Designing a nanobody against the DNA base-flipping protein YbaZ

How does a small protein hold on to a surface crowded with arginines? Each carries a positive charge at the end of a long, flexible side chain, so it can pair with an acid, donate hydrogen bonds or lie against a nonpolar group. This site on YbaZ from Ventosimonas gracilis spreads them across helices and loops, and our binder is a 126-residue nanobody. The structures and binding effects that follow are all computational estimates, which only experiments could confirm.

Target sequence: MLRDKPLSESQLNERHLRLYAALAQIPPGCVMSYGELAQQAGLGRAARWVGRVLAQLPDDSRLPWHRILRADGRLGLPADSPSARKQCERLRSEGVLVENGRVKGFKQDAP

Starting nanobody: QVQLVESGGGLVQAGGSLRLSCAASGRTFSLDEMGWFRQAQGKEREFVATIFVDDGEKYYTNSVKGRFTISRDDATNTVYLQMNSLKPEDTAIYYCAADEEDSDDFDLLGDGYDYWGQGTQVTVSS

This is the structural model for those sequences.
């Protein structure tokens, strides 16, 4: 049956659900910035909140957190961290060029 | 403008506790996020904990989960960091940081936070 709680925690979780739905729509080989993801999820200019949420996802999450970049195409994680290395590996397996912690061609040379 | 003043640092034995405070003053109504970073001697600044003003959501770096608790008092615009079970590795200068809602980018190292305090030293002796 439906929840019997008053309007509270489930209402706060709607932002997480919107974020996850938007994130799940990004196909392999495609990338997006934290700010763009926030906008697509209907969250406005909430890039830092998006980044905090994504950083807490389990390493083995099926959600494509690895496809999210800083606005200039850099990874949002420290360059020598295990998680940044994993992000690079997953992006490269999808055909995305990553050099020196930056995705090549991201938003720099739009057609 | 917003000013941030940290307090509560000091010397404590391993296993001990400290409570840091960060009082925000000025045009604080526009703040969306407040939190704590730390920098040990010779290392890069690292994220410790943050709290979002509107929904109270809290985020922690893995090394402090279960030991540190961030909280905020709306009435006084003060953010606290309760640090329990302190280890020598927690020794650092702790900085309060705050940001307005207009965030278009993310960096785990704190790039893009609008306001920073001067820092308070925490030293944990073995």
């Amino acid at each position: 049956m439906l929840r019997d709680k008053p309007l509270s925690e489930s209402q706060l979780n709607e932002r997480h659900l919107r974020l996850y739905a938007a994130l799940a729509q990004i196909p392999p080989g495609c990338v997006m910035s934290y700010g763009e993801l926030a906008q697509q999820a209907g969250l406005g200019r909430a890039a830092r909140w998006v980044g905090r949420v994504l950083a807490q996802l389990p390493d083995d999450s099926r959600l494509p957190w690895h496809r999210i970049l800083r606005a200039d195409g850099r990874l949002g994680l420290p360059a020598d961290s295990p998680s940044a290395r994993k992000q690079c590996e997953r992006l490269r397996s999808e055909g995305v060029l990553v050099e020196n912690g930056r995705v090549k061609g991201f938003k720099q040379d739009a057609p | 403008q917003v000013q941030l003043v940290e307090s509560g640092g000091g010397l404590v034995q391993a296993g001990g506790s400290l409570r840091l405070s960060c009082a925000a003053s000025g045009r604080t109504f526009s703040l969306d996020e407040m939190g704590w970073f730390r920098q040990a001697q010779g290392k890069e600044r690292e994220f410790v904990a943050t709290i979002f003003v509107d929904d109270g959501e809290k985020y922690y770096t893995n090394s402090v989960k279960g030991r540190f608790t961030i909280s905020r008092d709306d009435a006084t615009n003060t953010v606290y960091l309760q640090m329990n079970s302190l280890k020598p590795e927690d020794t650092a200068i702790y900085y309060c940081a705050a940001d307005e809602e207009d965030s278009d980018d993310f960096d785990l190292l704190g790039d893009g936070y609008d306001y920073w305090g001067q820092g308070t030293q925490v030293t944990v002796s073995s």

Residues are numbered sequentially along each chain, not by an antibody scheme. Every substitution is in the binder, and each candidate is built on and compared with the reference, the best design so far.

Problem. In the binder's CDR3 loop, D102 rests against target R45, and the backbone of G112 hydrogen-bonds to target R48. What does D102E/G112K do?

Solution. Predicted binding is weaker, and the model finds no reliable pose. A lysine near these arginines could be repelled, but the two substitutions cannot be judged separately.

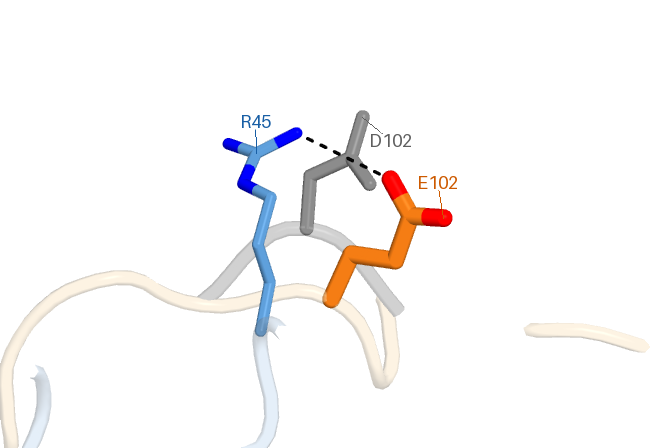
D102E beside target R45, with the old side chain gray, the new one orange and target residues blue. In every panel, a dashed line is a polar contact in that particular model; the discussion ignores those that don't recur across predictions.

Problem. Y113 in CDR3 lies against target R48 and hydrogen-bonds to target R52. How does Y113I fare?

Solution. It is predicted to bind more tightly and becomes the reference. I113 makes no lasting target contact, while binder S103 gains a backbone hydrogen bond to target A46. The loop may settle differently, though the contacts do not fully explain the gain.

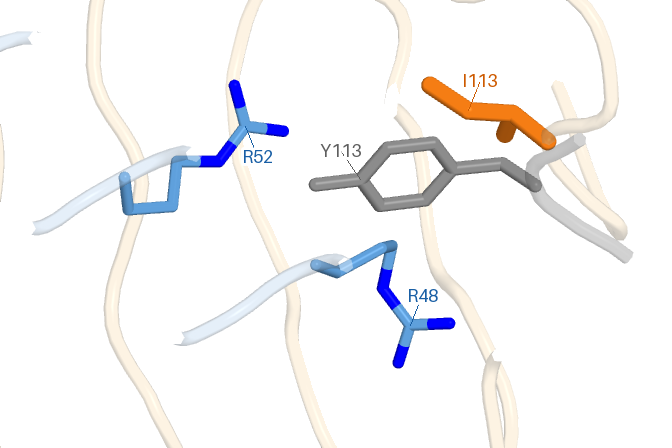
Y113I with target R48 and R52.

Problem. In CDR3, the E100 backbone hydrogen-bonds to target R48, while S103 bonds to the target backbone from R45 to R48. What follows from E100Y/S103E?

Solution. The candidate is far less likely to bind, by the model, and has no dependable pose. Glutamate may be too large for serine's close fit, although E100Y could also contribute.

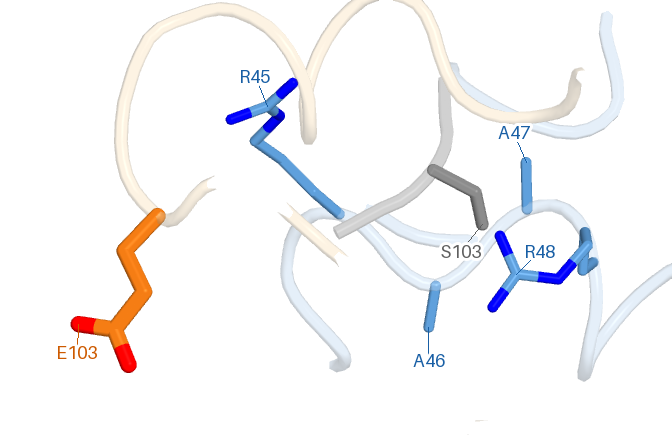
S103E overlaid on the reference pose, with target R45, A46, A47 and R48.

Problem. Binder D102 now both touches target R45 and forms a salt bridge with it. What about D102L?

Solution. The substitution is predicted to be deleterious. Leucine still touches R45 but cannot pair with its charge, which suggests that contact alone is not enough here.

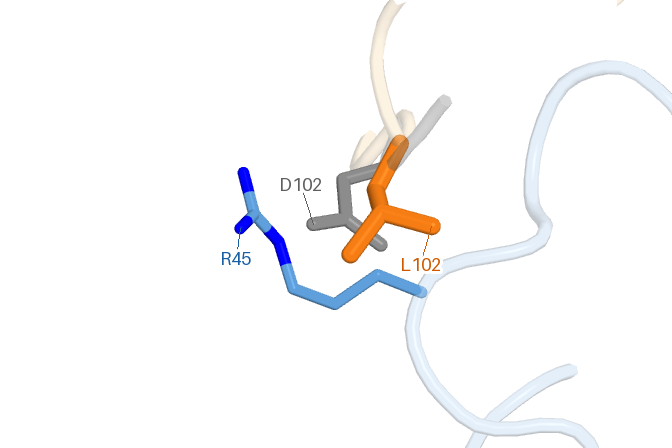
D102L with target R45.

Problem. E33 in CDR1 forms salt bridges with target R48 and R52. F106 in CDR3 nestles among target Y34, R48, G51 and R52. What happens with E33W/F106K?

Solution. Predicted binding is much weaker, with no trustworthy pose. Losing an acid and replacing a well-packed ring with a positive charge could each be costly among arginines.

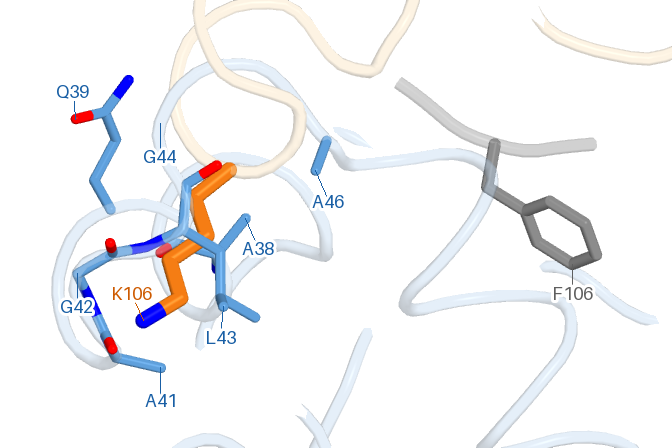
F106K overlaid on the reference pose, near target A38, Q39, L43 and A46.

Problem. D105 in CDR3 pairs with target R70 and hydrogen-bonds to the backbone of target A71. Where does D105I leave us?

Solution. This candidate is predicted to bind more weakly. I105 makes only a backbone hydrogen bond to target R48, and binder S103 loses bonds to target R45 and A46. The aspartate probably helps position the surrounding loop.

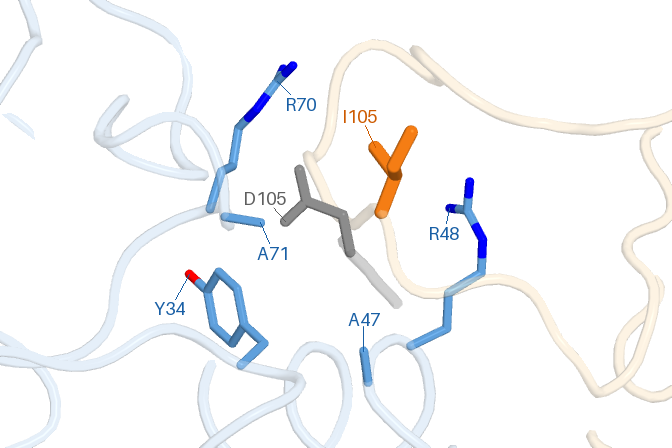
D105I with target R48, R70 and A71.

Problem. D104 in CDR3 forms a salt bridge with target R45, and F106, besides packing its ring, bonds through its backbone to target R70. What is the effect of D104Q/F106T?

Solution. By the model, binding is much less likely, and no convincing pose emerges. Glutamine lacks the charge and threonine the broad nonpolar face; either loss might be responsible.

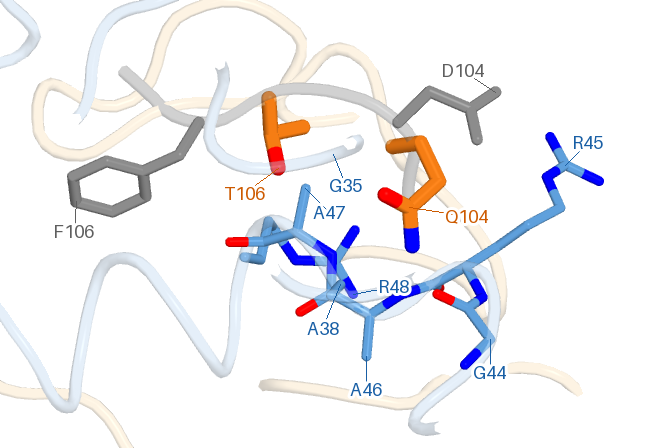
F106T and D104Q overlaid on the reference pose, near target G35, R45 and R48.

Problem. F29 in CDR1 has no persistent target contact, and D111 in CDR3 pairs with target R70. How does F29S/D111E compare?

Solution. Predicted binding is stronger, and both substitutions enter the reference. E111 forms salt bridges with target R70 and R74, while S29 remains out of contact. Glutamate's longer reach is a plausible cause, though neither change is tested alone.

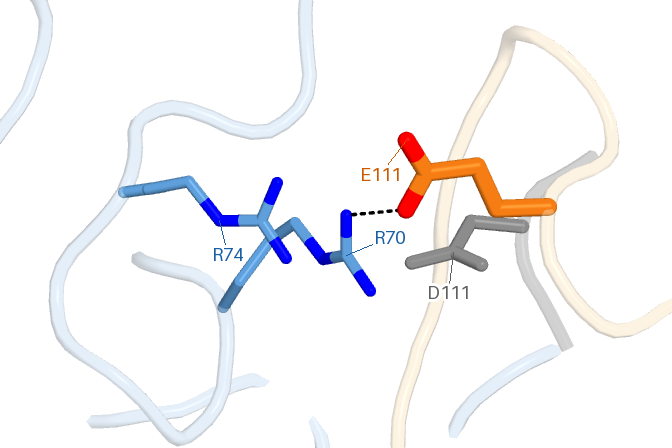
D111E with target R70 and R74.

Problem. D55 in CDR2 touches target L7 and L12. L108 in CDR3 rests on target P78 and shares a backbone hydrogen bond with target G76. What does D55S/L108E bring?

Solution. The pair is predicted to bind far more tightly and is carried forward. E108 keeps the old contacts, touches target L77 and adds a salt bridge to target R52. S55 still meets both leucines, now without a charge beside them. Both changes may help, evidently outweighing some lost contacts to target R48 and A46.

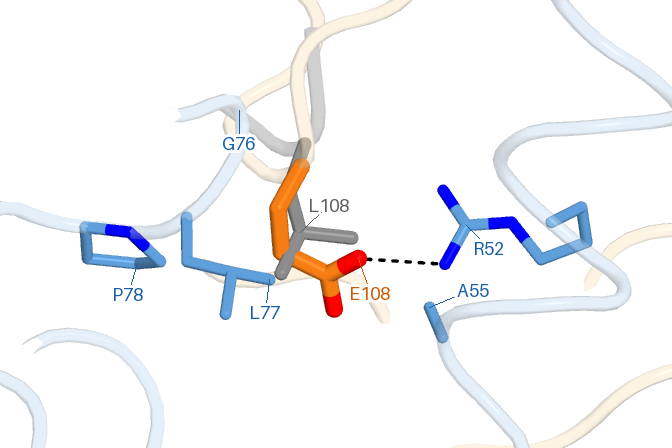
L108E with target R52, G76, L77 and P78.

Problem. D54 in CDR2 shares a backbone hydrogen bond with target L7 but sits near the like charge of target D4. I113 now touches target R48. What do you expect of D54R/I113F?

Solution. Together they are predicted to be deleterious. R54 keeps the backbone bond and leans on L7, and F113 still touches R48. Packing is lost elsewhere, including that of binder S103 on R48, but the cause is unclear.

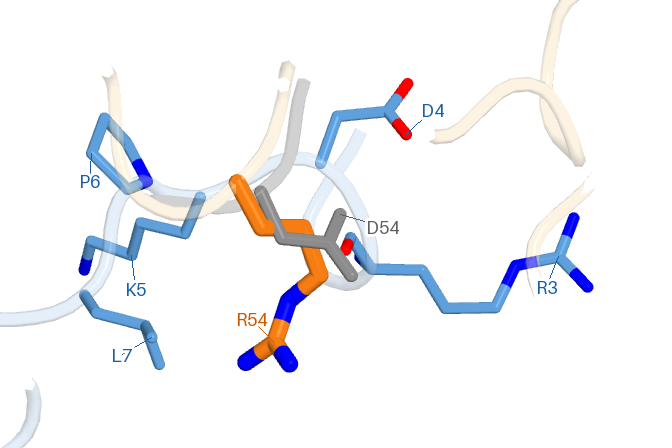
D54R with target R3, D4 and L7.

Problem. What does I113F do alone, in place of the isoleucine lying against target R48?

Solution. It is less likely to bind, by the model. The ring also lies against R48, while binder T50 trades packing on target R52 for a hydrogen bond. These small shifts offer no clear explanation.

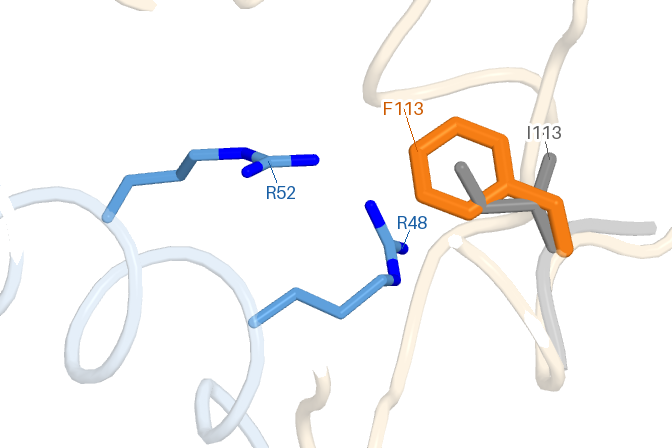
I113F with target R48 and R52.

Problem. Binder D54 sits by target D4 and L7, and binder E108 pairs with target R52. How does D54Y/E108Q turn out?

Solution. Predicted binding is weaker. Y54 spreads over target L2, R3, L7 and R15, while Q108 keeps its contacts with target G76, L77 and P78 but loses the salt bridge. The missing charge may matter, or the tyrosine may fit poorly despite its added contacts.

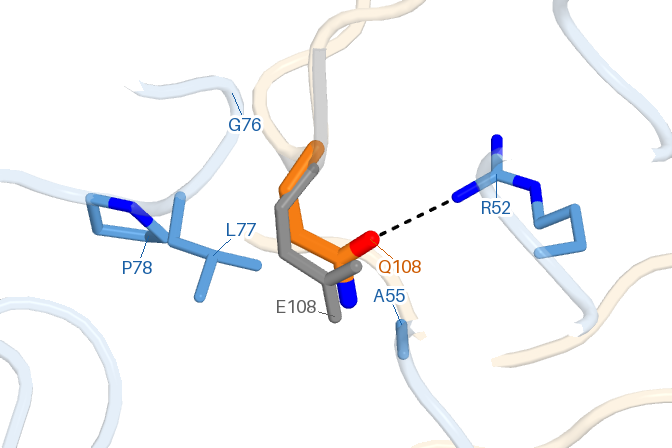
E108Q with target R52, G76, L77 and P78.

Problem. Binder S103 follows the target backbone around A47, and binder D105 holds target R70 and A71. What comes of S103F/D105T?

Solution. The candidate is predicted to bind much more weakly. F103 lies against target Q39 and R45 without the serine's hydrogen bonds, and T105 only grazes target R48. Binder D102 and D104 both lose their salt bridges to R45, suggesting that the whole segment is displaced.

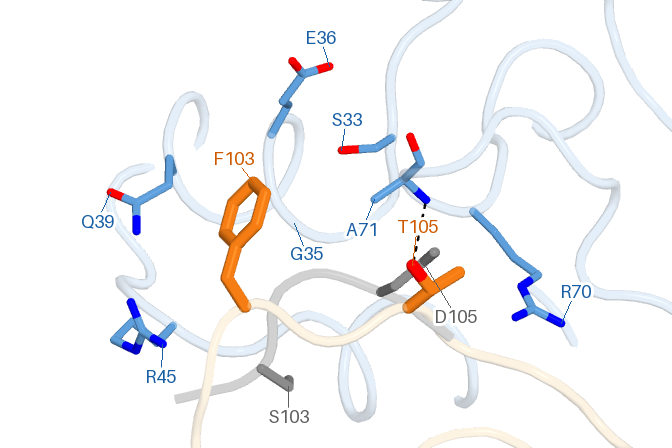
S103F and D105T, with the old binder overlaid on the new pose, near target Q39, R45, R70 and A71.

Problem. In CDR2, F52 covers target R48, W49 and R52. Y59 lies along target R52, V53 and Q56 and hydrogen-bonds to target H16. What does the model make of F52L/Y59R?

Solution. Binding becomes far less likely, and the model cannot place the nanobody with confidence. The pair removes aromatic surface from a target helix and probably brings a positive charge close to target R52.

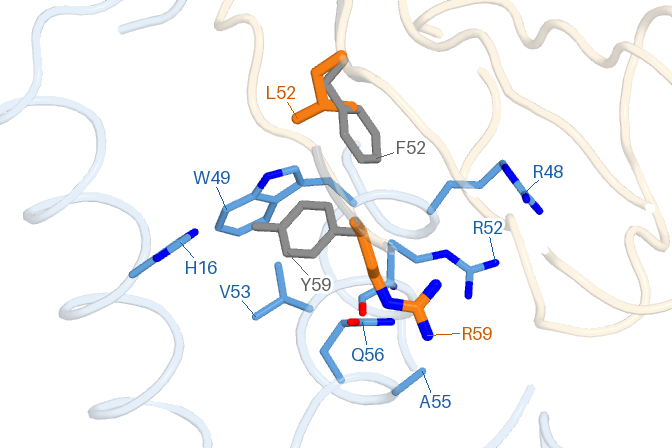
Y59R and F52L overlaid on the reference pose, with target H16, W49, R52 and Q56.

Problem. Binder F52 spans target R48, W49 and R52, and binder D102 pairs with target R45. What about F52L/D102N?

Solution. This combination is predicted to be strongly deleterious. L52 reaches only W49, N102 touches R45 without a salt bridge, and binder E108 loses its pairing with target R52. Reduced packing and lost charge may both contribute.

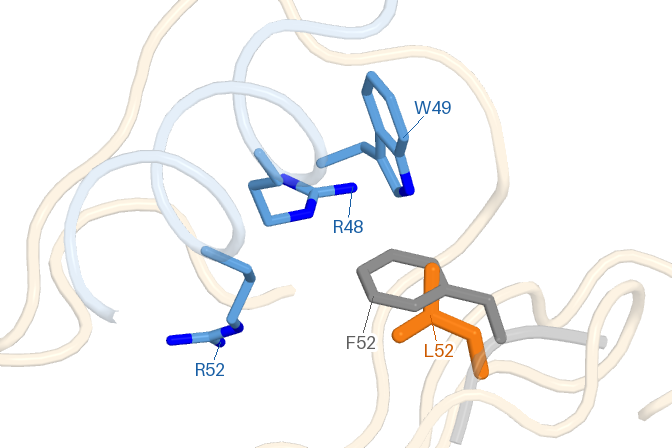
F52L with target R48, W49 and R52.

Problem. Binder D54 bonds to the backbone of target L7, close to the acidic target D4. What does D54R do by itself?

Solution. Predicted binding is weaker. The backbone bond survives, but no salt bridge to D4 appears. Arginine may be unwelcome near target R3 and K5, or simply too bulky; the contacts do not decide it.

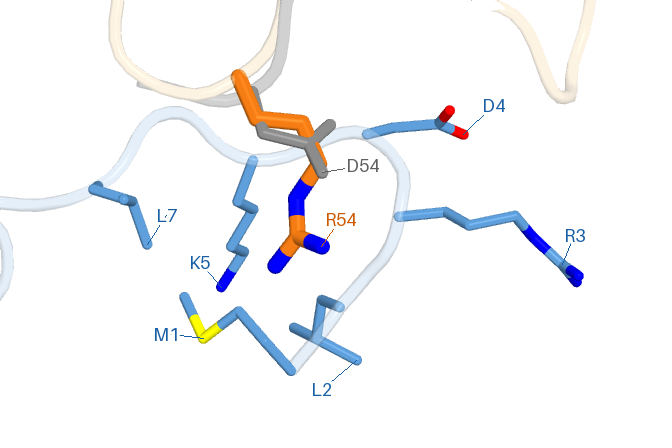
D54R with target R3, D4, K5 and L7.

Problem. In CDR3, L109 rests on target P78 and I113 on target R48. How does L109N/I113F fare?

Solution. It is more likely to bind, by the model, and becomes the reference. N109 only brushes P78, and F113 stays on R48. Binder F106 gains contact with target G76 and binder S103 regains its bond to target A46, although binder E108 loses its salt bridge. Since I113F alone is unfavorable, L109N appears to make the difference, by itself or together with the ring, perhaps by letting the loop resettle.

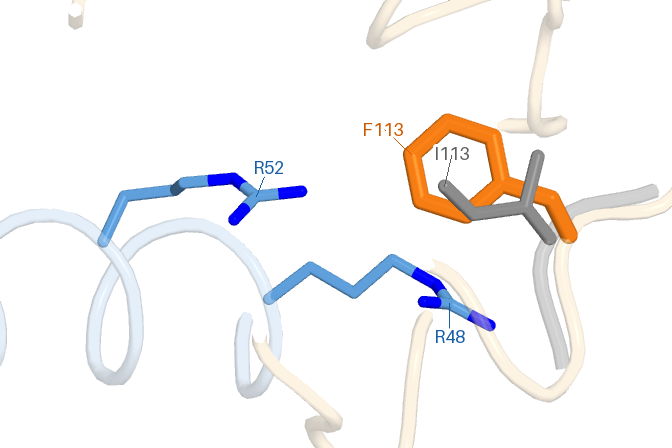
I113F with target R48 and R52.

Problem. Binder D105 and E111 both pair with target R70, and E111 also reaches target R74. What is the result of D105F/E111Q?

Solution. Predicted binding is far weaker. F105 lies against R70 and Q111 scarcely meets it, so the salt bridges of both positions vanish. Binder S103 also loses backbone bonds. Neutral groups seem a poor replacement for acids at this patch.

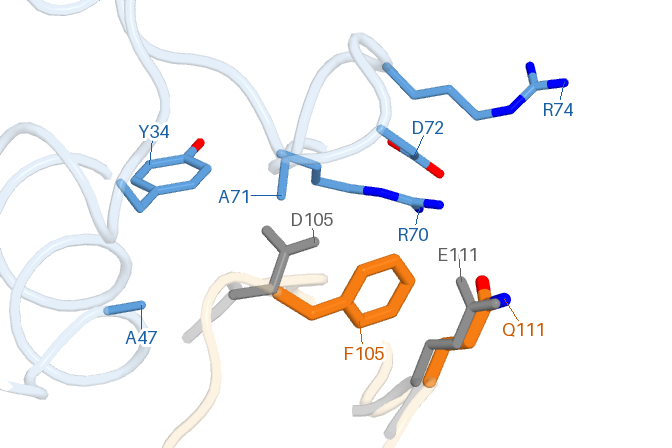
D105F and E111Q with target R70, A71 and R74.

Problem. Binder D104 forms a salt bridge with target R45. What does D104E do?

Solution. It is predicted to be neutral, and the reference keeps D104. Glutamate preserves the salt bridge and adds packing on R45, while binder T50 and S103 lose hydrogen bonds. Either acid appears to serve.

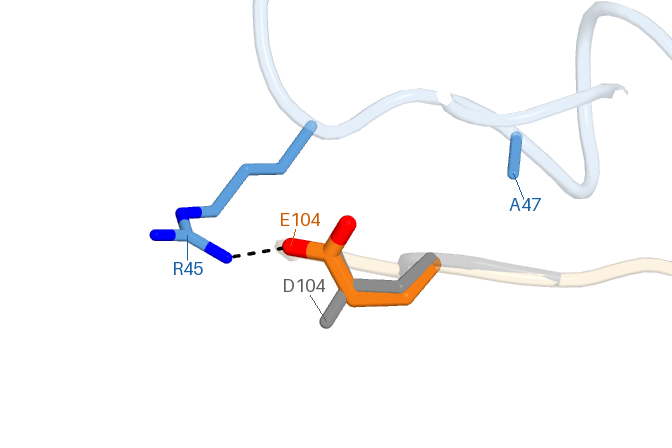
D104E with target R45 and A47.

The best design overall carries F29S/D55S/L108E/L109N/D111E/Y113F. It is predicted to bind much more tightly than the starting nanobody, with a confidently modelled interface.

Final nanobody: QVQLVESGGGLVQAGGSLRLSCAASGRTSSLDEMGWFRQAQGKEREFVATIFVDSGEKYYTNSVKGRFTISRDDATNTVYLQMNSLKPEDTAIYYCAADEEDSDDFDENGEGFDYWGQGTQVTVSS

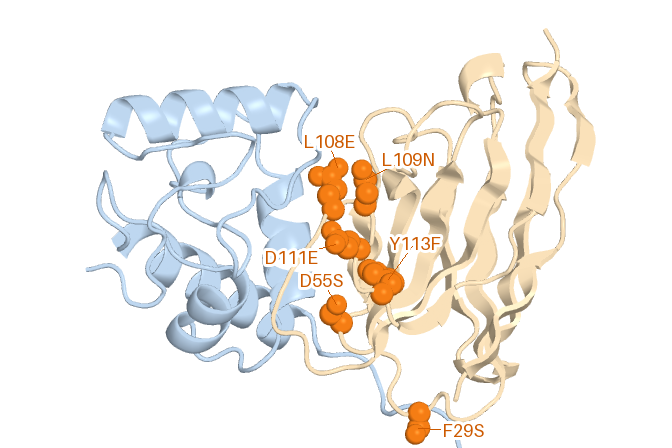
The whole final complex, with the target pale blue, the binder pale orange and side chains that differ from the start as orange spheres.

What, then, does this target want? The predictions favor acids facing its arginines: binder D102 and either acid at 104 for target R45, and binder D105, D107 and E111 for target R70, with E111 also reaching R74. Binder D99 and E33 pair with target R48 and R52, respectively. Binder E108 belongs to a large predicted gain, though its salt bridge does not persist.

The predictions also favor keeping a small hydrogen-bonding serine at binder position 103, against the target backbone, and the binder's rings F52, Y59 and F106 along the target helix bearing W49 and R52. Small polar residues suit binder positions 55 and 109, while the preference at 113 seems to depend on context. Much of this evidence comes from paired substitutions, so individual roles remain inferences.

What the predictions disfavor is removing the charge from binder D102 or D105, crowding position 103, stripping away those rings, or putting a large side chain at 54. Every candidate that introduces a lysine or arginine is predicted to bind more weakly, even when the new charge lies near a target acid.